The target is a DUF2947 family protein from the Flavobacteriaceae. Its binding site is built largely from strands, with aromatic and polar side chains and exposed backbone, and is bordered by helix and loop residues. The binder is a 91-residue minibinder. Nothing here has been tested in a lab: the structures and all effects on binding are a model's predictions.

Target sequence: MKIEIDEKEIISLSRFELGWRFNEINMSEQDLSQLFPLNENESKKIYKIIQFYENGLNINEKYIETNWFRASSETEEKIRSFRKVLENNLSQYNEDLIISWHRKTSLKTSKDIFIKYWTAFLYSASDDVTIISVNLNWVLIYHHTEVANLWIKK

Starting binder: RRRRRRRRFDDDFGEDFDEAFRELMASAADRNGEVSPAEARKIKSDLVEAFRGLASGDLSVDEVLEALSDYSGGRRRRLRRHLERFLARRR

A model of the two together, with the target as the first chain:
Amino acid sequence: MKIEIDEKEIISLSRFELGWRFNEINMSEQDLSQLFPLNENESKKIYKIIQFYENGLNINEKYIETNWFRASSETEEKIRSFRKVLENNLSQYNEDLIISWHRKTSLKTSKDIFIKYWTAFLYSASDDVTIISVNLNWVLIYHHTEVANLWIKK
Amino acid sequence: RRRRRRRRFDDDFGEDFDEAFRELMASAADRNGEVSPAEARKIKSDLVEAFRGLASGDLSVDEVLEALSDYSGGRRRRLRRHLERFLARRR
């Protein structure tokens, strides 16, 4: 099973609710071109897929819980630390991912872009985010208390 | 089968429990960088017992906070808020 995005439902970064976040960091034009924000209609479809797999603190029975990780952006050292956690734990997957902030707001990008710029996607104090790989191999849950929990497909 | 029995039996304390648990996970991860599934299950079990004690009236909020003090770290105030909200909703 694979999440497929209708290309017509992709909107420009300038029309994306959270597009301003990517202006606050230095991203090359090449890296920016890897961001594919989704309109509200497609975001609702993604959210329904996520609701099917997510129930409170648990993910669907097809997934195994792995570690809980500190996902702090307080210092450059902590930013690099979580980036390394992502690299180490996601290294075996060669697939895009979808980031869902809430029912109407989601974005598709590559694993490498997410890992490189993770602090733009995951804001402390404001964001409770579900990230799902397009081939449904893993789910990463980020909570505004700056903790993340990775679930992998059995 | 065991998974469904554990979920039904275990812990329908709602969002206040989930939020408290995530505070404890963040605190534990602060100390160690990460928390294994086994450690997470232990902390969850202790939190279940604490919420049962609150629900039954056997434990006060202060007693729960002290019992969980090794886990809470700098998040004690947030944990207290979740516990107090849990009790307020039961009234």

At the start, the binder's first helix lies against the target's L57, W68, R70, H143 and T145, and the loop after it hydrogen-bonds to the backbone of the target's W68 and R70. Each variant is compared with the baseline, the best design up to that point. Mutations are always in the binder.

## Variant 1: D30E

D30, in the binder's first helix, rests against the target's R70 and forms a salt bridge with it. Lengthened to glutamate, it gives a design that is predicted to bind more tightly, and D30E enters the baseline. E30 makes the same contacts, so they don't explain the gain. Glutamate's extra reach, or its greater preference for helices, may help.

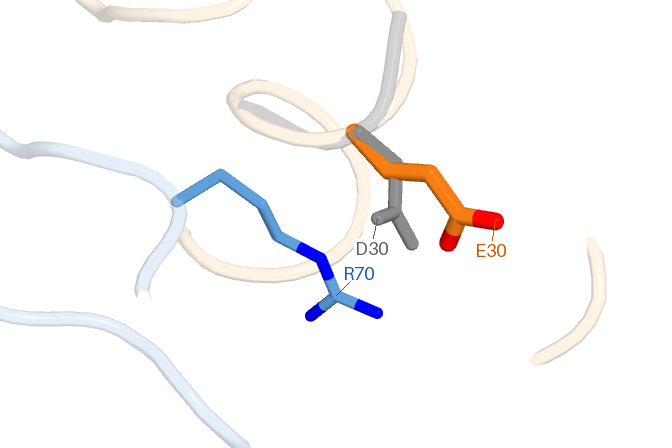
D30E beside the target's R70, with the old side chain in gray, the new one in orange and target residues in blue. Here and below, any dashes link polar atoms that lie close in one sampled model; a bond that most other predictions lack is treated as absent in the text.

## Variant 2: V35D

The binder's loop residue V35 shares a backbone hydrogen bond with the target's W68. With aspartate here, the design is predicted to bind far more weakly, and the baseline stands. The model finds no reliable bound arrangement. Valine's branched side chain favors an extended backbone, whereas aspartate suits it poorly and may be costly to shield from water.

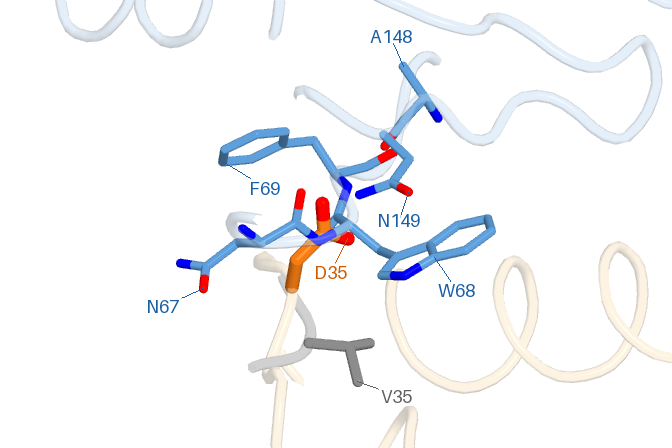
V35D laid onto the earlier design's pose, with the target's N67, W68, F69, A148 and N149.

## Variant 3: A40M

In the binder's second helix, A40 only grazes the target's E65 and W68. The methionine variant is predicted to bind much more weakly and is dropped. M40 does lie against W68, but the binder shifts, bringing its F9 to W68 and its R6 to the target's T130. The larger side chain probably cannot fit without displacing the binder.

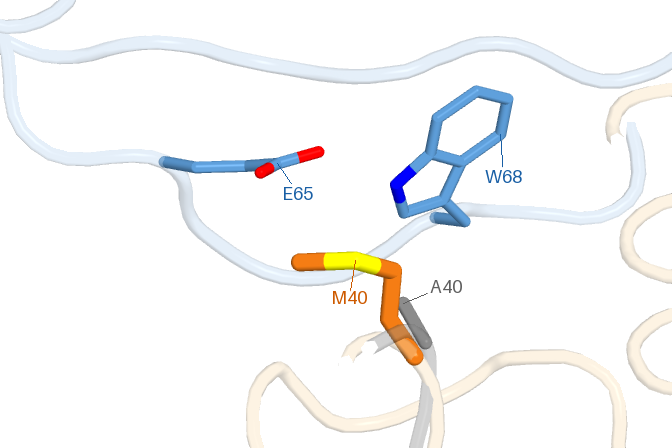
A40M with the target's E65 and W68.

## Variant 4: P37K

P37, early in the binder's second helix, sits on the target's E65, T66 and N67. Lysine here is predicted to weaken binding greatly, so proline stays. K37 still touches E65 and its backbone hydrogen-bonds to N67, but the pose moves. The binder's E30 leaves the target's R70 for K78, and the binder's E34 stops packing on N67. Proline's compact, rigid ring likely helps seat this region.

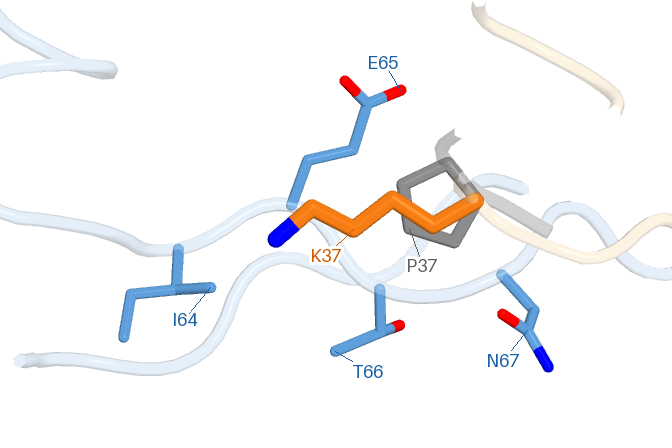
P37K with the target's I64, E65, T66 and N67.

## Variant 5: G33R

This mutation puts arginine at the binder's G33, a loop residue hydrogen-bonded backbone to backbone with the target's R70. The variant is predicted to bind far more weakly and is set aside. In its altered pose, the bond to R70 is gone and R33 hydrogen-bonds to the target's S81 instead. The loop may need a shape that only glycine adopts easily, and a positive charge near R70 could add to the cost.

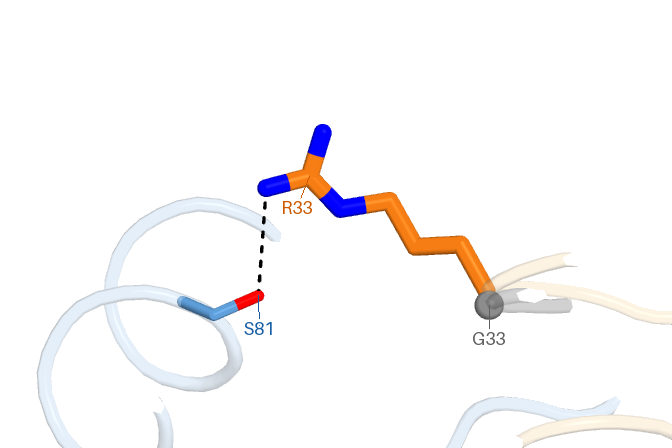
G33R with the target's S81.

## Variant 6: A26Q

A26, in the binder's first helix, packs against the target's T145. Changing it to glutamine leaves the design predicted to bind much more weakly, so alanine remains. No dependable pose emerges from which to read contacts. Plausibly, the helix comes too close to the target here to admit a long polar side chain.

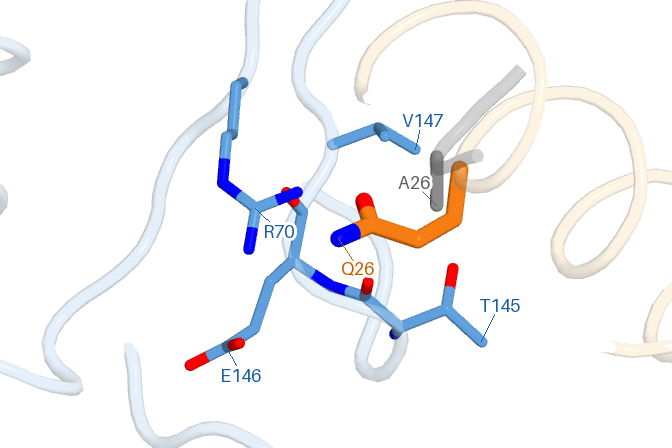
A26Q with the target's R70, T145, E146 and V147.

## Variant 7: R22F

One helical turn earlier, the binder's R22 touches the target's L57 and H143. The phenylalanine version is predicted to bind more tightly and becomes the baseline, carrying D30E and R22F. F22 lies against the target's W68 and H143, and its backbone hydrogen-bonds to T145. The binder also resettles: its A40 meets W68, while its R8 and E19 hydrogen-bond to the target's T130 and H144, respectively. An uncharged ring probably fits among these aromatic neighbors better than arginine does.

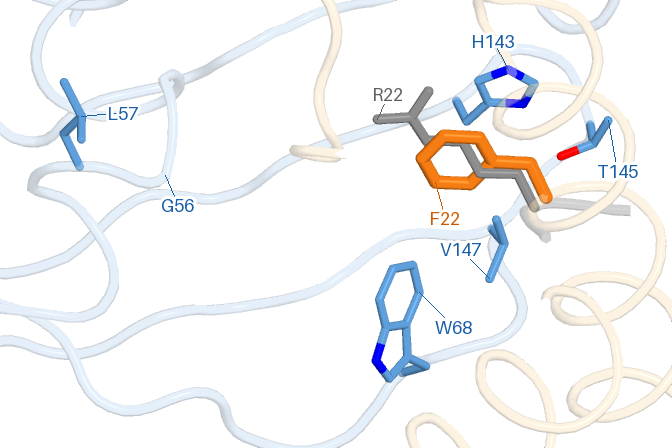
R22F with the target's G56, L57, W68, H143, T145 and V147.

## Variant 8: E30M

The binder's E30, which now simply packs on the target's R70, becomes methionine. Predicted binding is about the same, and E30 is kept. M30 also rests on R70 and adds a hydrogen bond from its backbone, while the binder's R8, E19 and E23 lose contacts elsewhere. A negative charge thus seems dispensable here, and a side chain long enough to lie along the arginine may suffice.

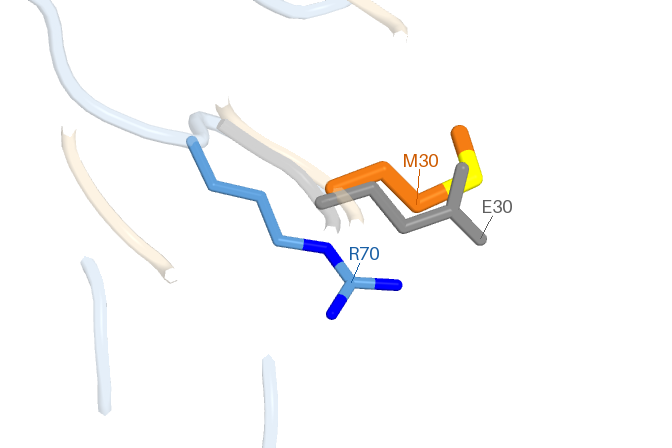
E30M beside the target's R70.

## Variant 9: R4H

R4, in the binder's arginine-rich N-terminal tail, has no lasting contact with the target. With histidine in its place, the design is predicted to bind about as tightly, leaving the baseline unchanged. H4 finds no steady partner either, which likely explains the indifference, though the binder's R6 gains a hydrogen bond to the backbone of the target's S100.

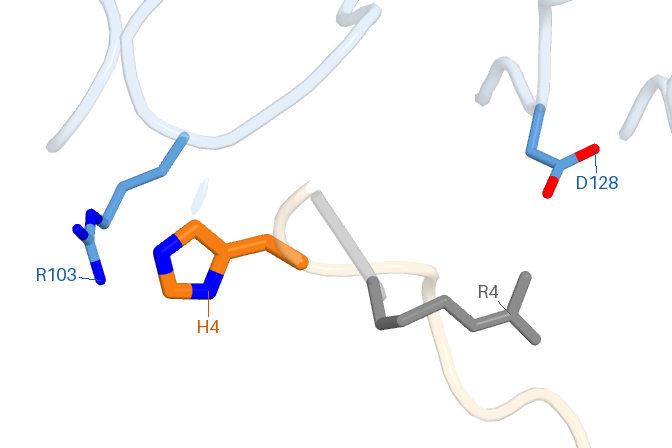
R4H with the target's R103 and D128.

## Variant 10: E34V

The binder's loop residue E34 hydrogen-bonds to the target's N67 and leans on F69. Valine makes little difference to predicted binding and is not adopted. V34 packs on both residues without the hydrogen bond, and the binder's R8 loses its bond to the target's T130. Either the bond to N67 contributes little, or the added packing offsets its loss.

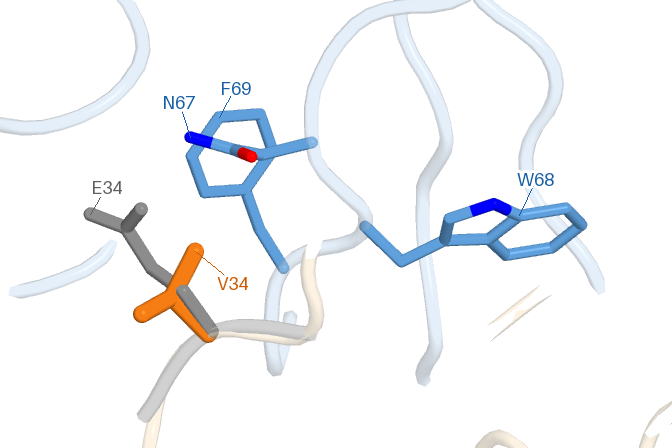
E34V with the target's N67, W68 and F69.

## Variant 11: E34R

The same binder glutamate, against the target's N67 and F69, now becomes arginine. This variant is predicted to bind more weakly, so E34 stays. R34 packs on both residues, while the binder's E19 and F22 lose their hydrogen bonds to the target's H144 and T145. Valine gave up the N67 bond without penalty, so arginine's length or positive charge is the likelier problem.

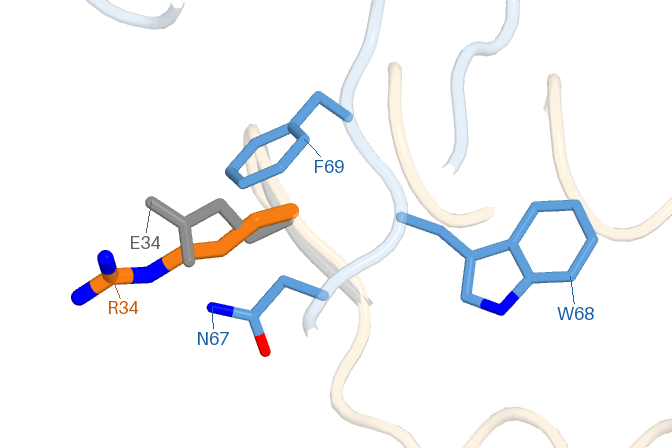
E34R with the target's N67, W68 and F69.

## Variant 12: R5I

Back in the binder's tail, R5 only brushes the target's D128. Swapping in isoleucine leaves predicted binding essentially level, and the baseline holds. I5 packs on the target's E54 in a shifted pose, which loses hydrogen bonds from the binder's R8 and E19 but also separates E19 from the target's like-charged D128. These changes may roughly cancel.

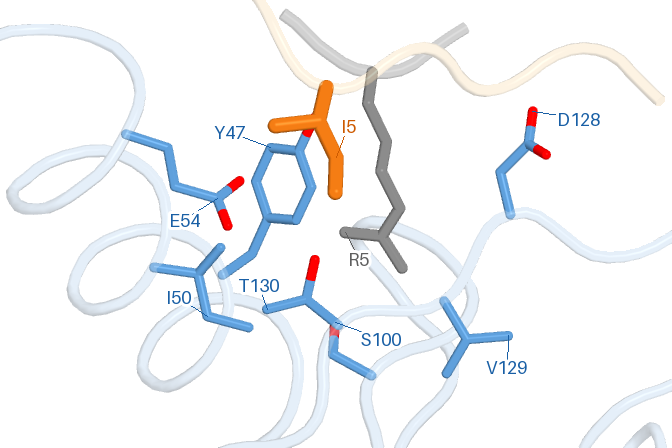
R5I with the target's Y47, I50, E54, S100, D128, V129 and T130.

## Variant 13: A29V

A29, in the binder's first helix, touches the target's R70. With valine there, the design is predicted to bind more tightly, and A29V joins D30E and R22F in the baseline. V29 reaches the target's W68, F69 and V147 as well as R70. Its added methyl groups appear to fill a largely hydrophobic space, outweighing the hydrogen bonds lost from the binder's R8, E19 and F22.

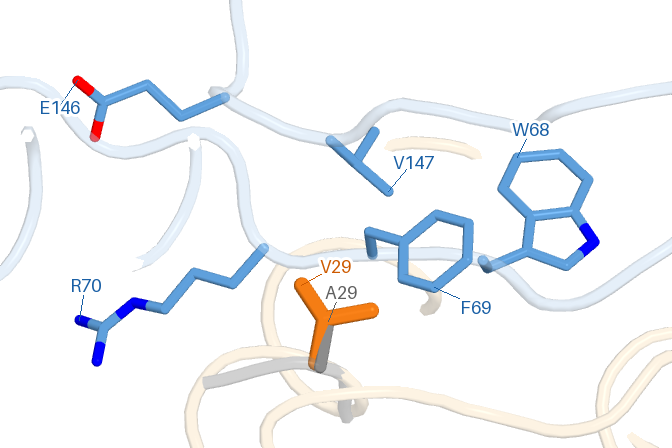
A29V with the target's W68, F69, R70, E146 and V147.

## Variant 14: R5Q

In this baseline, the binder's R5 packs and forms a salt bridge with the target's E54, and hydrogen-bonds to the backbone of D128. A glutamine there is predicted to bind about equally well and is not carried forward. Q5 instead lies against the target's Y47 and D128 and hydrogen-bonds to T130. Together with the isoleucine result, this suggests an adaptable tail that depends on no particular partner.

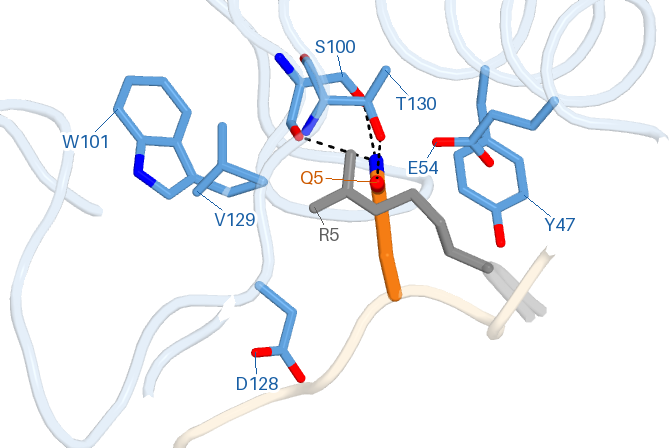
R5Q with the target's Y47, E54, S100, W101, D128, V129 and T130.

## Variant 15: V35T

The binder's V35, still paired with the backbone of the target's W68, becomes threonine. Predicted binding hardly changes, and valine is retained. T35 preserves the backbone hydrogen bond. Threonine is uncharged and branched like valine, which may be why it is tolerated where aspartate is not.

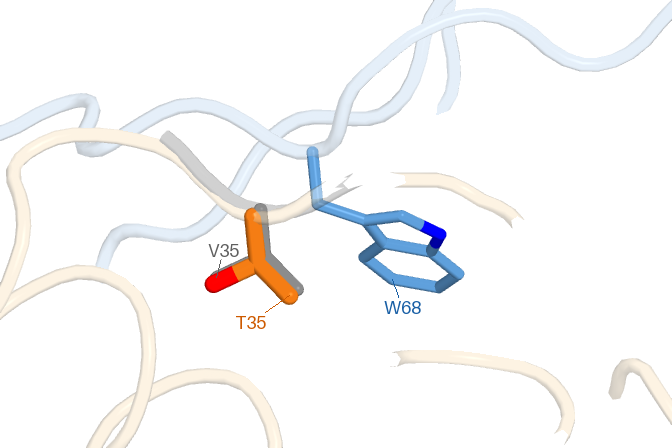
V35T with the target's W68.

## What this target wants

The best design carries R22F, A29V and D30E. It is predicted to bind far more tightly than the start, with a confidently modelled interface.

Final binder: RRRRRRRRFDDDFGEDFDEAFFELMASAVERNGEVSPAEARKIKSDLVEAFRGLASGDLSVDEVLEALSDYSGGRRRRLRRHLERFLARRR

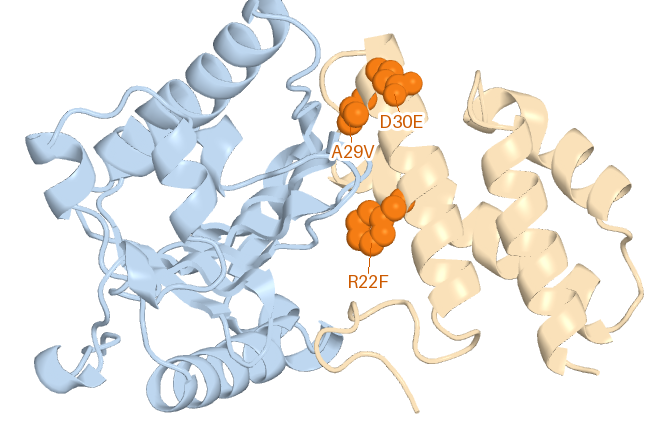
The final complex, with the target in pale blue, the binder in pale orange and side chains that differ from the start as orange spheres.

The predictions favor hydrophobic packing around the target's W68, supplied by the binder's F21, F22, M25, V29 and A40. An aromatic ring suits binder position 22, and a small branched hydrophobic residue suits 29. At 30, glutamate or methionine can lie along the target's R70.

They also favor preserving the binder loop that pairs with the backbone of the target's W68 and R70: glycine at 33, glutamate or valine at 34, and valine or threonine at 35, with proline following at 37. Tail positions 4 and 5 tolerate the changes tried.

The changes to avoid, on these predictions, are arginine at binder position 33 or 34, aspartate at 35, lysine at 37, and long side chains in place of the alanines at 26 and 40. Added bulk seems to help only where the target leaves room for it.